Fitting a nanobody to a TetR family regulator

The site posed a mixed chemical problem: leucines and a phenylalanine, which favor nonpolar partners, shared a largely helical surface with arginines, which are costly to bury without oxygen atoms to pair with. It belonged to a TetR family transcriptional regulator from Desulfatibacillum.

The target sequence: MATPRLKTQERKKQIVQAALTLVSTRGVAAMTMERTARLVGLSPSALYRHFKNKAEMLDAVLDLLDIQFANEIQEALDNGGDALDSLRYFLMQRVRFIMEHRSIPRLLYSEEILYKYPELQKKVNDIFKNHILRLQDVVRQGQDQGLIRTEVTPVETAVMFIGLFKPVDEIYDIIGGRFDLVAHIHKVWNIFVEAISP

The starting nanobody: QVQLVESGGGSVQPGGSLRLSCVVSGYPLSGFISGWFRQVPGKGLEWVSGIGPVFGLKYYADSVKGRFTISQDNAKNTVYLQMNSLKPEDTAMYYCAAVLVPPDDDGEYFYWGKGTQVTVSS

Predicted structure:
């Protein structure tokens, strides 16, 4: 009776980071078992000992994204003063991330996941839900601090806030490189703060 | 033209520390998966540590975890390996390595430095 070989946690992390890099630069279709193995210096057969298929690798990439998005919000809380400072910090960091890694937001709405890997769709939905829940907690803190009006619910305010940065990837593609995204985000932040102030 | 230049190697006693640097020229460091490999004479190339571009995530071989720390400074285009609690078995030639996955190209481009010697002996 053969004992299953234990996989190292660091080897799996190495593979997931390579897979994430392929997704970030070239999209989900480019993230193949063969290319991922090549990036980490493994044979394809050695890679298959860690992940049975592309769906399992995508599942691990999605887990990593969820963790990092939670860390992003926590970092904003740690570096912000009040709730508005935290939301502004988060907005600026998220916009920079989207511009640097434009294919990552597209992973969450990828036709490949929707049609080829429907078993991952619940995880994608949970990632988005968790993101909204974390943001509405920050809004609720701002309401408790007297900085955010209470006539709009925390979830409604969080959805409005997401709207400031969610279309950034598409706007840049449509208008081209002449669009000063940073200046735009500063202006819409100021308008948003005015709209949500008591 | 991408080039990787290591420095910071040398001789230390067991328990000592060294900090290796790898200066990358010809392309922004933020575009690379970067890392360190080592080769002990008579043995194959061993992966030591890596750092990725998306979230700056760091990973380590089991043999160095807790003793070595990888980091990068994008403003200086430099990757670092802080090596603490050095052991005689850490004696090796250390190579900086990087792979570029450009968005507009179907290739993956691997780059290596010439190495820097680390010797841990009494």
């Amino acid at each position: 009776m053969a004992t299953p070989r234990l996989k190292t946690q660091e080897r799996k992390k190495q593979i997931v980071q390579a897979a994430l890099t392929l997704v970030s630069t070239r999209g989900v279709a480019a993230m193949t078992m063969e290319r991922t193995a090549r990036l980490v210096g493994l044979s394809p057969s050695a890679l298959y000992r860690h992940f049975k298929n592309k769906a399992e690798m995508l599942d691990a990439v999605l887990d990593l994204l969820d963790i990092q998005f939670a860390n992003e919000i926590q970092e904003a809380l740690d570096n912000g003063g009040d709730a508005l400072d935290s939301l502004r910090y988060f907005l600026m960091q998220r916009v920079r991330f989207i511009m640097e890694h434009r294919s990552i937001p597209r992973l969450l709405y990828s036709e490949e996941i929707l049609y080829k890997y429907p078993e991952l769709q619940k995880k994608v939905n949970d990632i988005f839900k968790n993101h909204i829940l974390r943001l509405q907690d920050v809004v609720r803190q701002g309401q408790d601090q007297g900085l955010i009006r209470t006539e709009v619910t925390p979830v409604e305010t969080a959805v409005m806030f997401i709207g400031l940065f969610k279309p950034v990837d598409e706007i840049y593609d449509i208008i081209g490189g002449r669009f000063d995204l940073v200046a735009h985000i500063h202006k819409v932040w100021n308008i948003f703060v005015e709209a949500i102030s008591p | 033209q991408v080039q990787l230049v290591e420095s910071g190697g040398g001789s230390v006693q067991p328990g000592g520390s060294l900090r290796l640097s790898c200066v990358v020229s010809g392309y922004p460091l933020s575009g690379f998966i970067s890392g360190w490999f080592r080769q002990v004479p008579g043995k194959g190339l061993e992966w030591v540590s890596g750092i990725g571009p998306v979230f700056g995530l760091k990973y380590y071989a089991d043999s160095v975890k807790g003793r070595f720390t990888i980091s990068q400074d994008n403003a200086k285009n430099t990757v670092y390996l802080q090596m603490n609690s050095l052991k005689p078995e850490d004696t090796a030639m250390y190579y900086c390595a990087a792979v570029l996955v450009p968005p507009d190209d179907d290739g993956e481009y691997f780059y290596w430095g010439k190495g820097t010697q680390v010797t841990v002996s009494s």

Nothing was tested at the bench; all structures and outcomes were computed predictions. Numbering ran sequentially along each chain, without an antibody scheme. Every mutation was in the nanobody, and each variant was built on and compared with the incumbent, the best design so far.

1. V101Y+G107R altered CDR3, where V101 lay against target T21, R26 and L39, and the G107 backbone hydrogen-bonded to target R26. The variant ranked far lower, with no reliable pose. Tyrosine may have been too bulky, or the new arginine repelled by the target's.

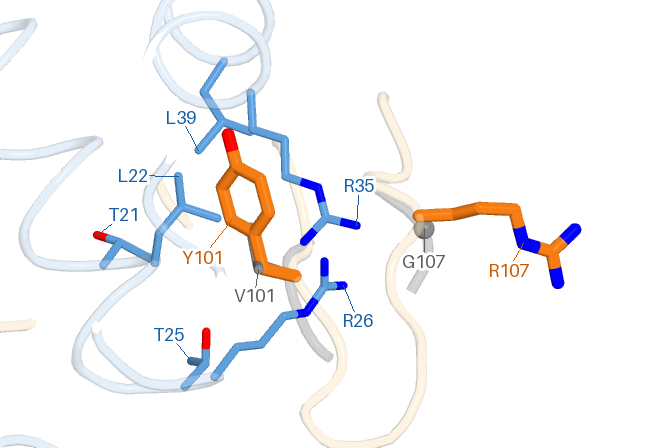
V101Y+G107R overlaid on the incumbent's pose near target T21, R26 and L39, with old side chains gray, new ones orange and target residues blue. These views use one predicted model apiece and draw its polar contacts as dashes; a bond that most other predictions lack is treated as absent in the text.

2. Y59R+G107R+F110W replaced a tyrosine touching target Q14 and Q17, the glycine bonded to target R26, and a phenylalanine against target R38 and L39. This was predicted to destabilize the complex greatly, and the nanobody's placement became uncertain. Both losses shared G107R, but neither isolated it.

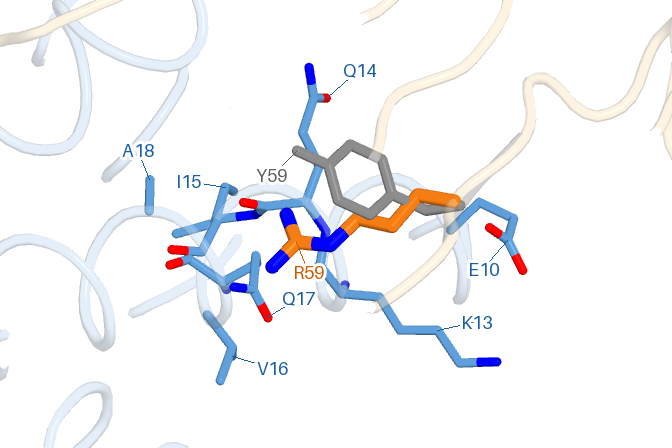
Y59R overlaid on the incumbent's pose near target K13, Q14 and Q17.

3. In G31S+I33L+F110Y, G31 had no lasting partner, I33 touched target A18 and T21, and F110 touched target R38 and L39. The ranking hardly moved, and the incumbent stayed. L33 kept isoleucine's contacts and reached target L39, which binder V99 released, while Y110 hydrogen-bonded to the target R38 backbone. Gains and losses perhaps cancelled.

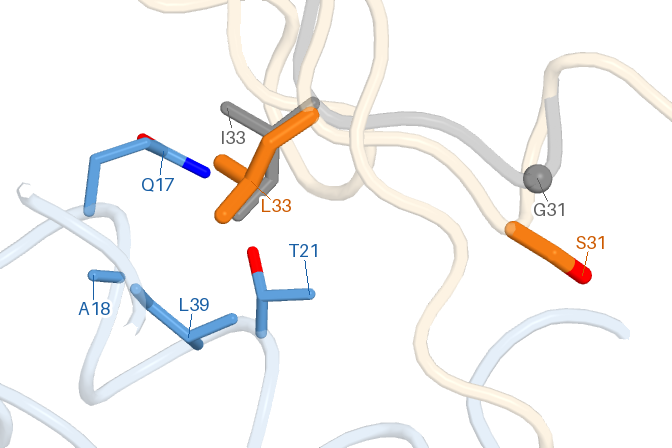
G31S+I33L with target A18, T21 and L39.

4. I33L+S34P+F110Y repeated the mutations facing target A18, T21, R38 and L39, and changed S34, which had no steady contact. It ranked far lower and gave no trustworthy pose. Comparison with the preceding variant cast suspicion on proline, which restricts the backbone.

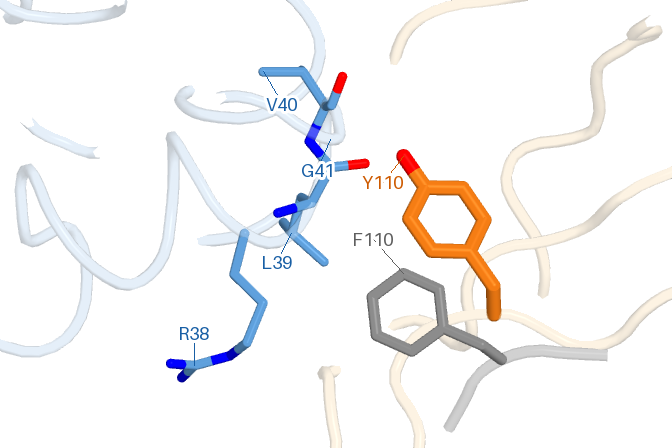
F110Y overlaid on the incumbent's pose near target R38 and L39.

5. I33P+F55I+P102K changed the isoleucine on target A18 and T21, the ring among target L20, L65, Q68 and F97, and a proline whose backbone bonded to target R26. Severe destabilization was predicted, with no dependable pose. Losing the ring or relocating proline's rigidity could have spoiled the fit.

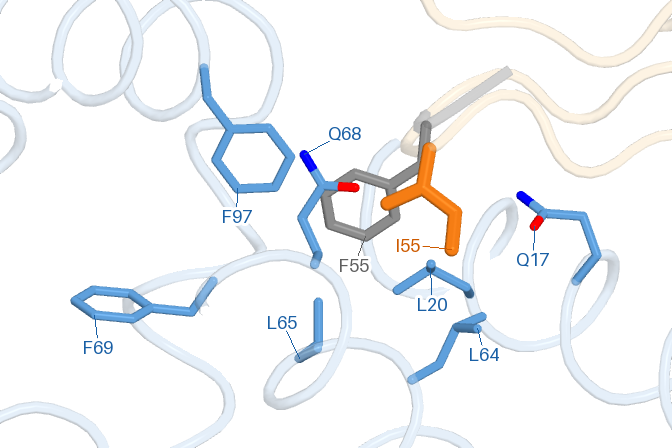
F55I with target L20, L65, Q68 and F97.

6. I33H+G52L+V54F enlarged I33, on target A18 and T21; G52, grazing target Q17; and V54, against target L20, F97 and H101. The variant fell far below the incumbent and could not be placed reliably, possibly through crowding.

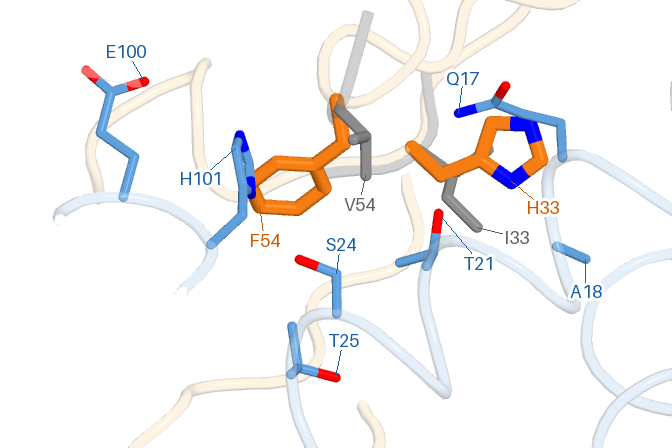
I33H+V54F overlaid on the incumbent's pose near target A18, T21 and H101.

7. I33R+P53Q+F55V replaced two residues touching target T21 and the ring beside target L20 and F97. It ranked much lower, its binding mode unresolved. Arginine plausibly suited that small packing site poorly, and valine offered less surface than phenylalanine.

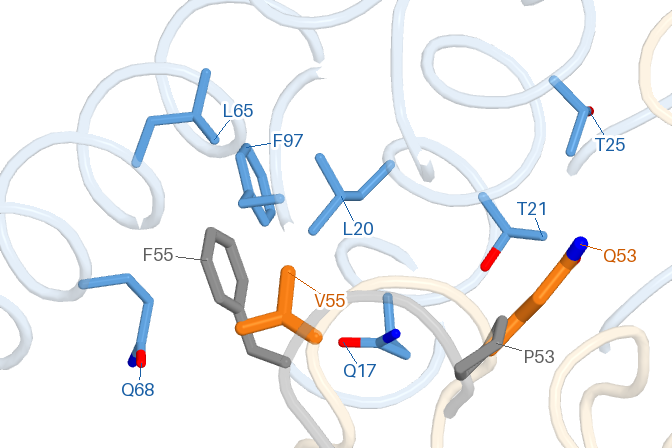
P53Q+F55V overlaid on the incumbent's pose near target L20, T21 and F97.

8. G52L+P53Y+V101W added bulk where G52 brushed target Q17, P53 met target T21, and V101 met target T21, R26 and L39. The prediction was a large loss of stability. No convincing pose emerged, so overpacking remained a guess.

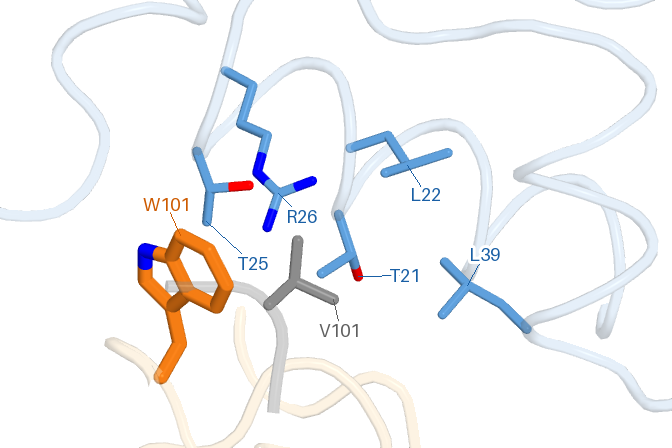
V101W overlaid on the incumbent's pose near target T21, R26 and L39.

9. K58G+G107I removed a CDR2 lysine with no steady partner and the glycine bonded to target R26. This variant ranked higher and became the incumbent. I107 kept the backbone bond, while binder V99 lost target L39 and binder F110 loosened from target R38. The contacts did not explain the gain; altered loop flexibility might have contributed.

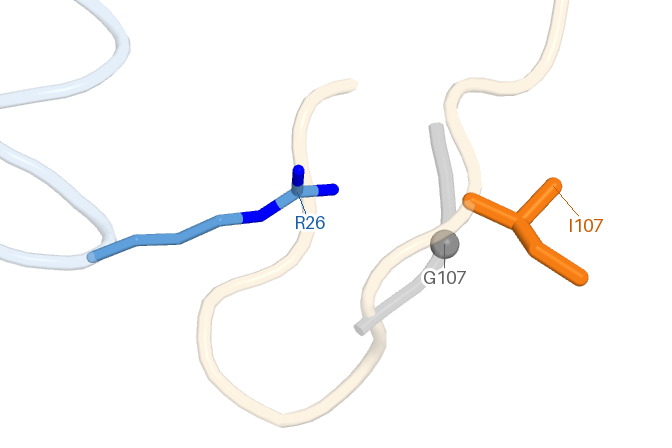
G107I with target R26.

10. I33L+S34P+F110Y returned, with I33 on target A18 and T21, S34 unpartnered, and F110 only skimming target R38. Predicted to stabilize the complex, all three were carried forward. L33 touched target A18, P34 had no steady contact, and Y110 bonded to the target R38 backbone, presumably through its hydroxyl. K58G+G107I had thus reversed the verdict on identical mutations, perhaps by letting the loops accommodate proline.

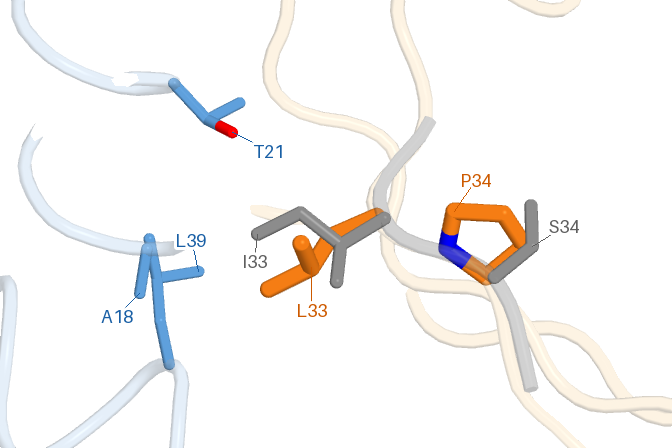
I33L+S34P with target A18, T21 and L39.

11. P53G+F55Y+I107L changed the proline on target T21, the ring among target L20, L64, L65, Q68 and F97, and the isoleucine bonded to target R26. It ranked lower. Y55 and L107 preserved those contacts, and binder G52 and L57 gained backbone bonds to target Q17, but G53 scarcely reached target T21. Glycine may have left CDR2 too mobile.

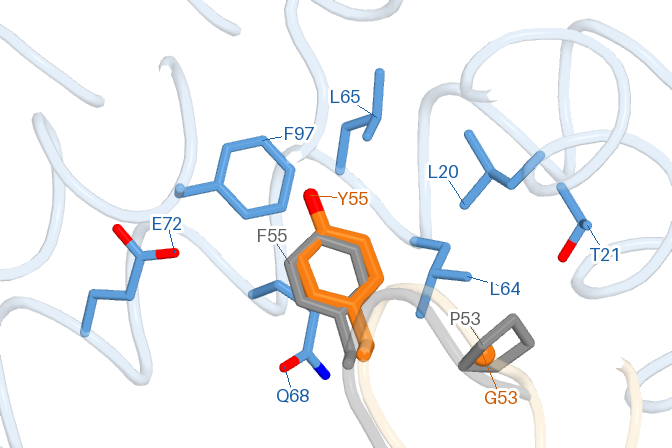
P53G+F55Y with target L20, T21, Q68 and F97.

12. L33N+Y59F+D105G altered the leucine on target A18, the tyrosine along target K13, Q14 and Q17, and an aspartate whose backbone bonded to target R26. The ranking dropped steeply, leaving no credible pose. Lost nonpolar packing, a missing hydroxyl or a looser CDR3 could each have mattered.

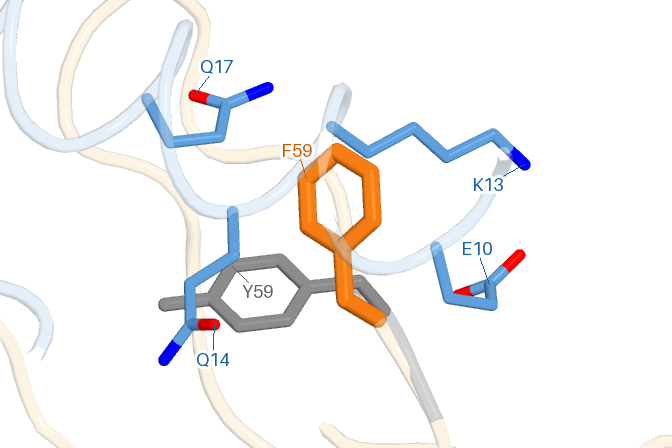
Y59F overlaid on the incumbent's pose near target K13, Q14 and Q17.

13. P53S+Y59H+E108R replaced the proline on target T21, the tyrosine along target K13, Q14 and Q17, and a glutamate salt-bridged to target R26 and R38. It was predicted to destabilize the complex sharply, and its geometry was uncertain. Reversing a charge beside arginines was a likely, though unisolated, cause.

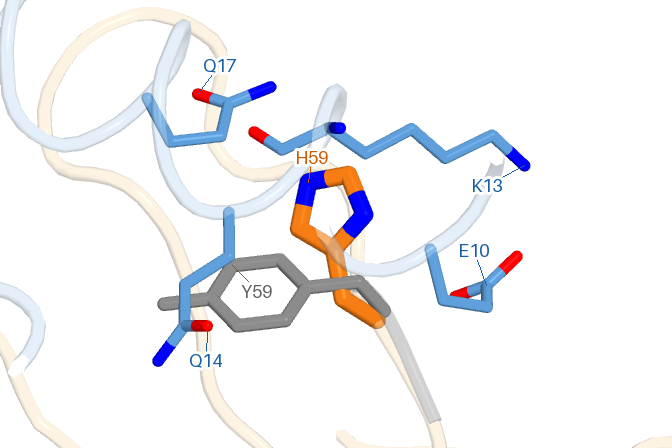
Y59H overlaid on the incumbent's pose near target K13, Q14 and Q17.

14. G52Q+F55V+L57Q reworked CDR2, where G52 grazed target Q17, F55 lay among target leucines and F97, and L57 touched target L64. The variant ranked far lower, without a settled pose, possibly because the nonpolar patch lost its cover.

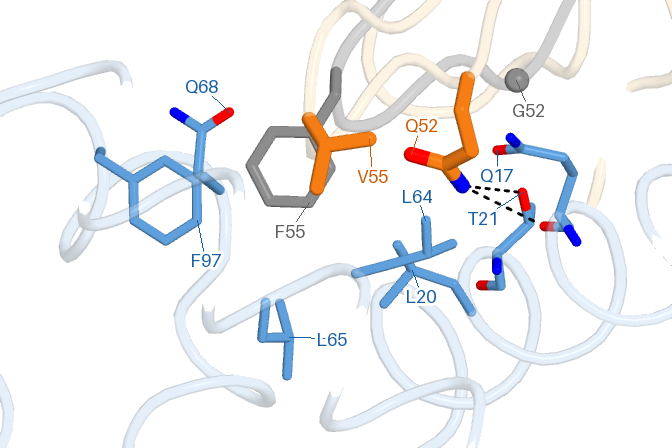
G52Q+F55V with target Q17, L20, L64 and F97.

15. L33Y+L57A+Y109Q exchanged the leucines on target A18 and L64, respectively, and a tyrosine with no steady contact. Strong destabilization was predicted, and no pose was reliable. Position 33 may have grown too large, or position 57 too small.

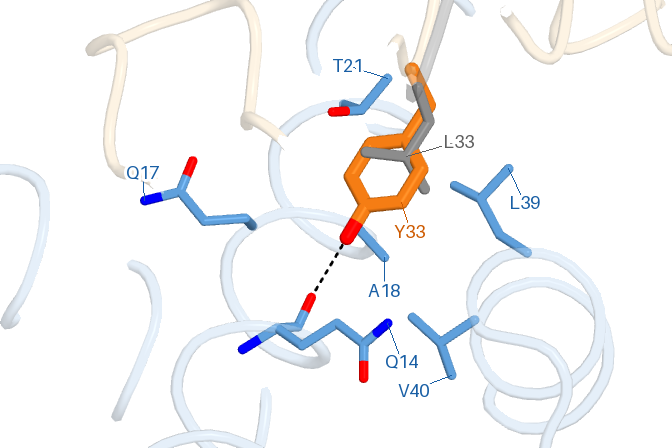
L33Y with target A18, T21 and L39.

16. Y59N+D105Q substituted amides for the ring along target K13, Q14 and Q17 and the aspartate bonded to target R26. It ranked far lower. N59 reached only target Q14, and binder P53 lost target T21. Q105 kept its backbone bond, binder L57 gained one to target Q17, and binder D106 formed a salt bridge with target R26. Lost packing apparently outweighed these polar gains.

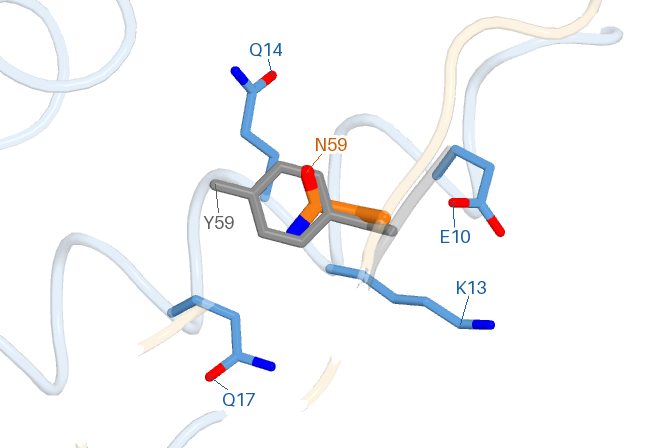
Y59N with target K13, Q14 and Q17.

17. P53T+F55Y+D105K changed the proline on target T21, the ring among target L20, L64, L65, Q68 and F97, and the aspartate bonded to target R26. The variant ranked higher and took over. T53 had no steady contact, Y55 kept the ring's partners, and K105 kept the backbone bond. Binder D106 gained salt bridges with target R26 and R38, perhaps freed by losing its acidic neighbor, though no single mutation could be credited.

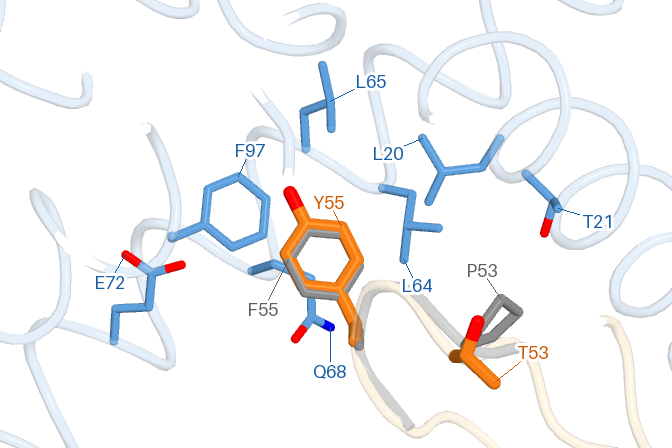
P53T+F55Y with target L20, T21, Q68 and F97.

That last variant was the best overall and ranked far higher than the start, carrying I33L+S34P+P53T+F55Y+K58G+D105K+G107I+F110Y.

Its sequence: QVQLVESGGGSVQPGGSLRLSCVVSGYPLSGFLPGWFRQVPGKGLEWVSGIGTVYGLGYYADSVKGRFTISQDNAKNTVYLQMNSLKPEDTAMYYCAAVLVPPDKDIEYYYWGKGTQVTVSS

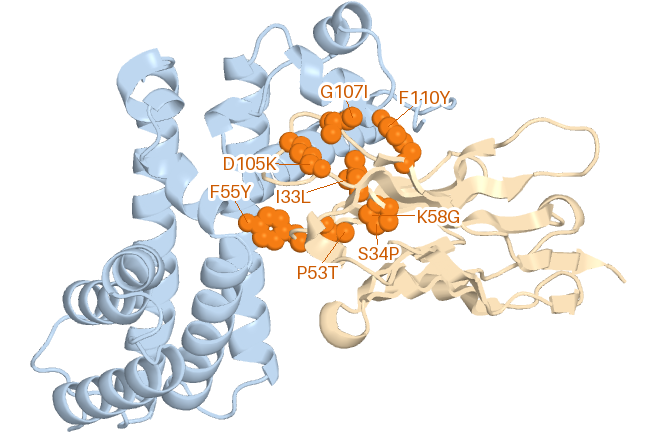
The final complex, with the target pale blue, the nanobody pale orange and mutated side chains as orange spheres.

What did this target want? On its nonpolar patch, the predictions favored an aromatic ring at binder position 55, flanked by V54 and L57, covering target L20, L64, L65 and F97. They also favored binder Y59 along target Q14 and Q17, and aliphatic side chains at binder positions 33 and 101, against target A18 and L39 respectively.

Around target R26, R35 and R38, they favored acids at binder positions 106 and 108, with backbone hydrogen bonds to target R26 from binder positions 102, 105 and 107. Those bonds survived several side-chain changes at 105 and 107. The changes to avoid in the binder, all judged in combination, were shrinking 55 or 59, enlarging 52 or 101, and placing arginine at 107 or 108. Such verdicts depended on context, since the same mutations ranked far lower on one incumbent and higher on another.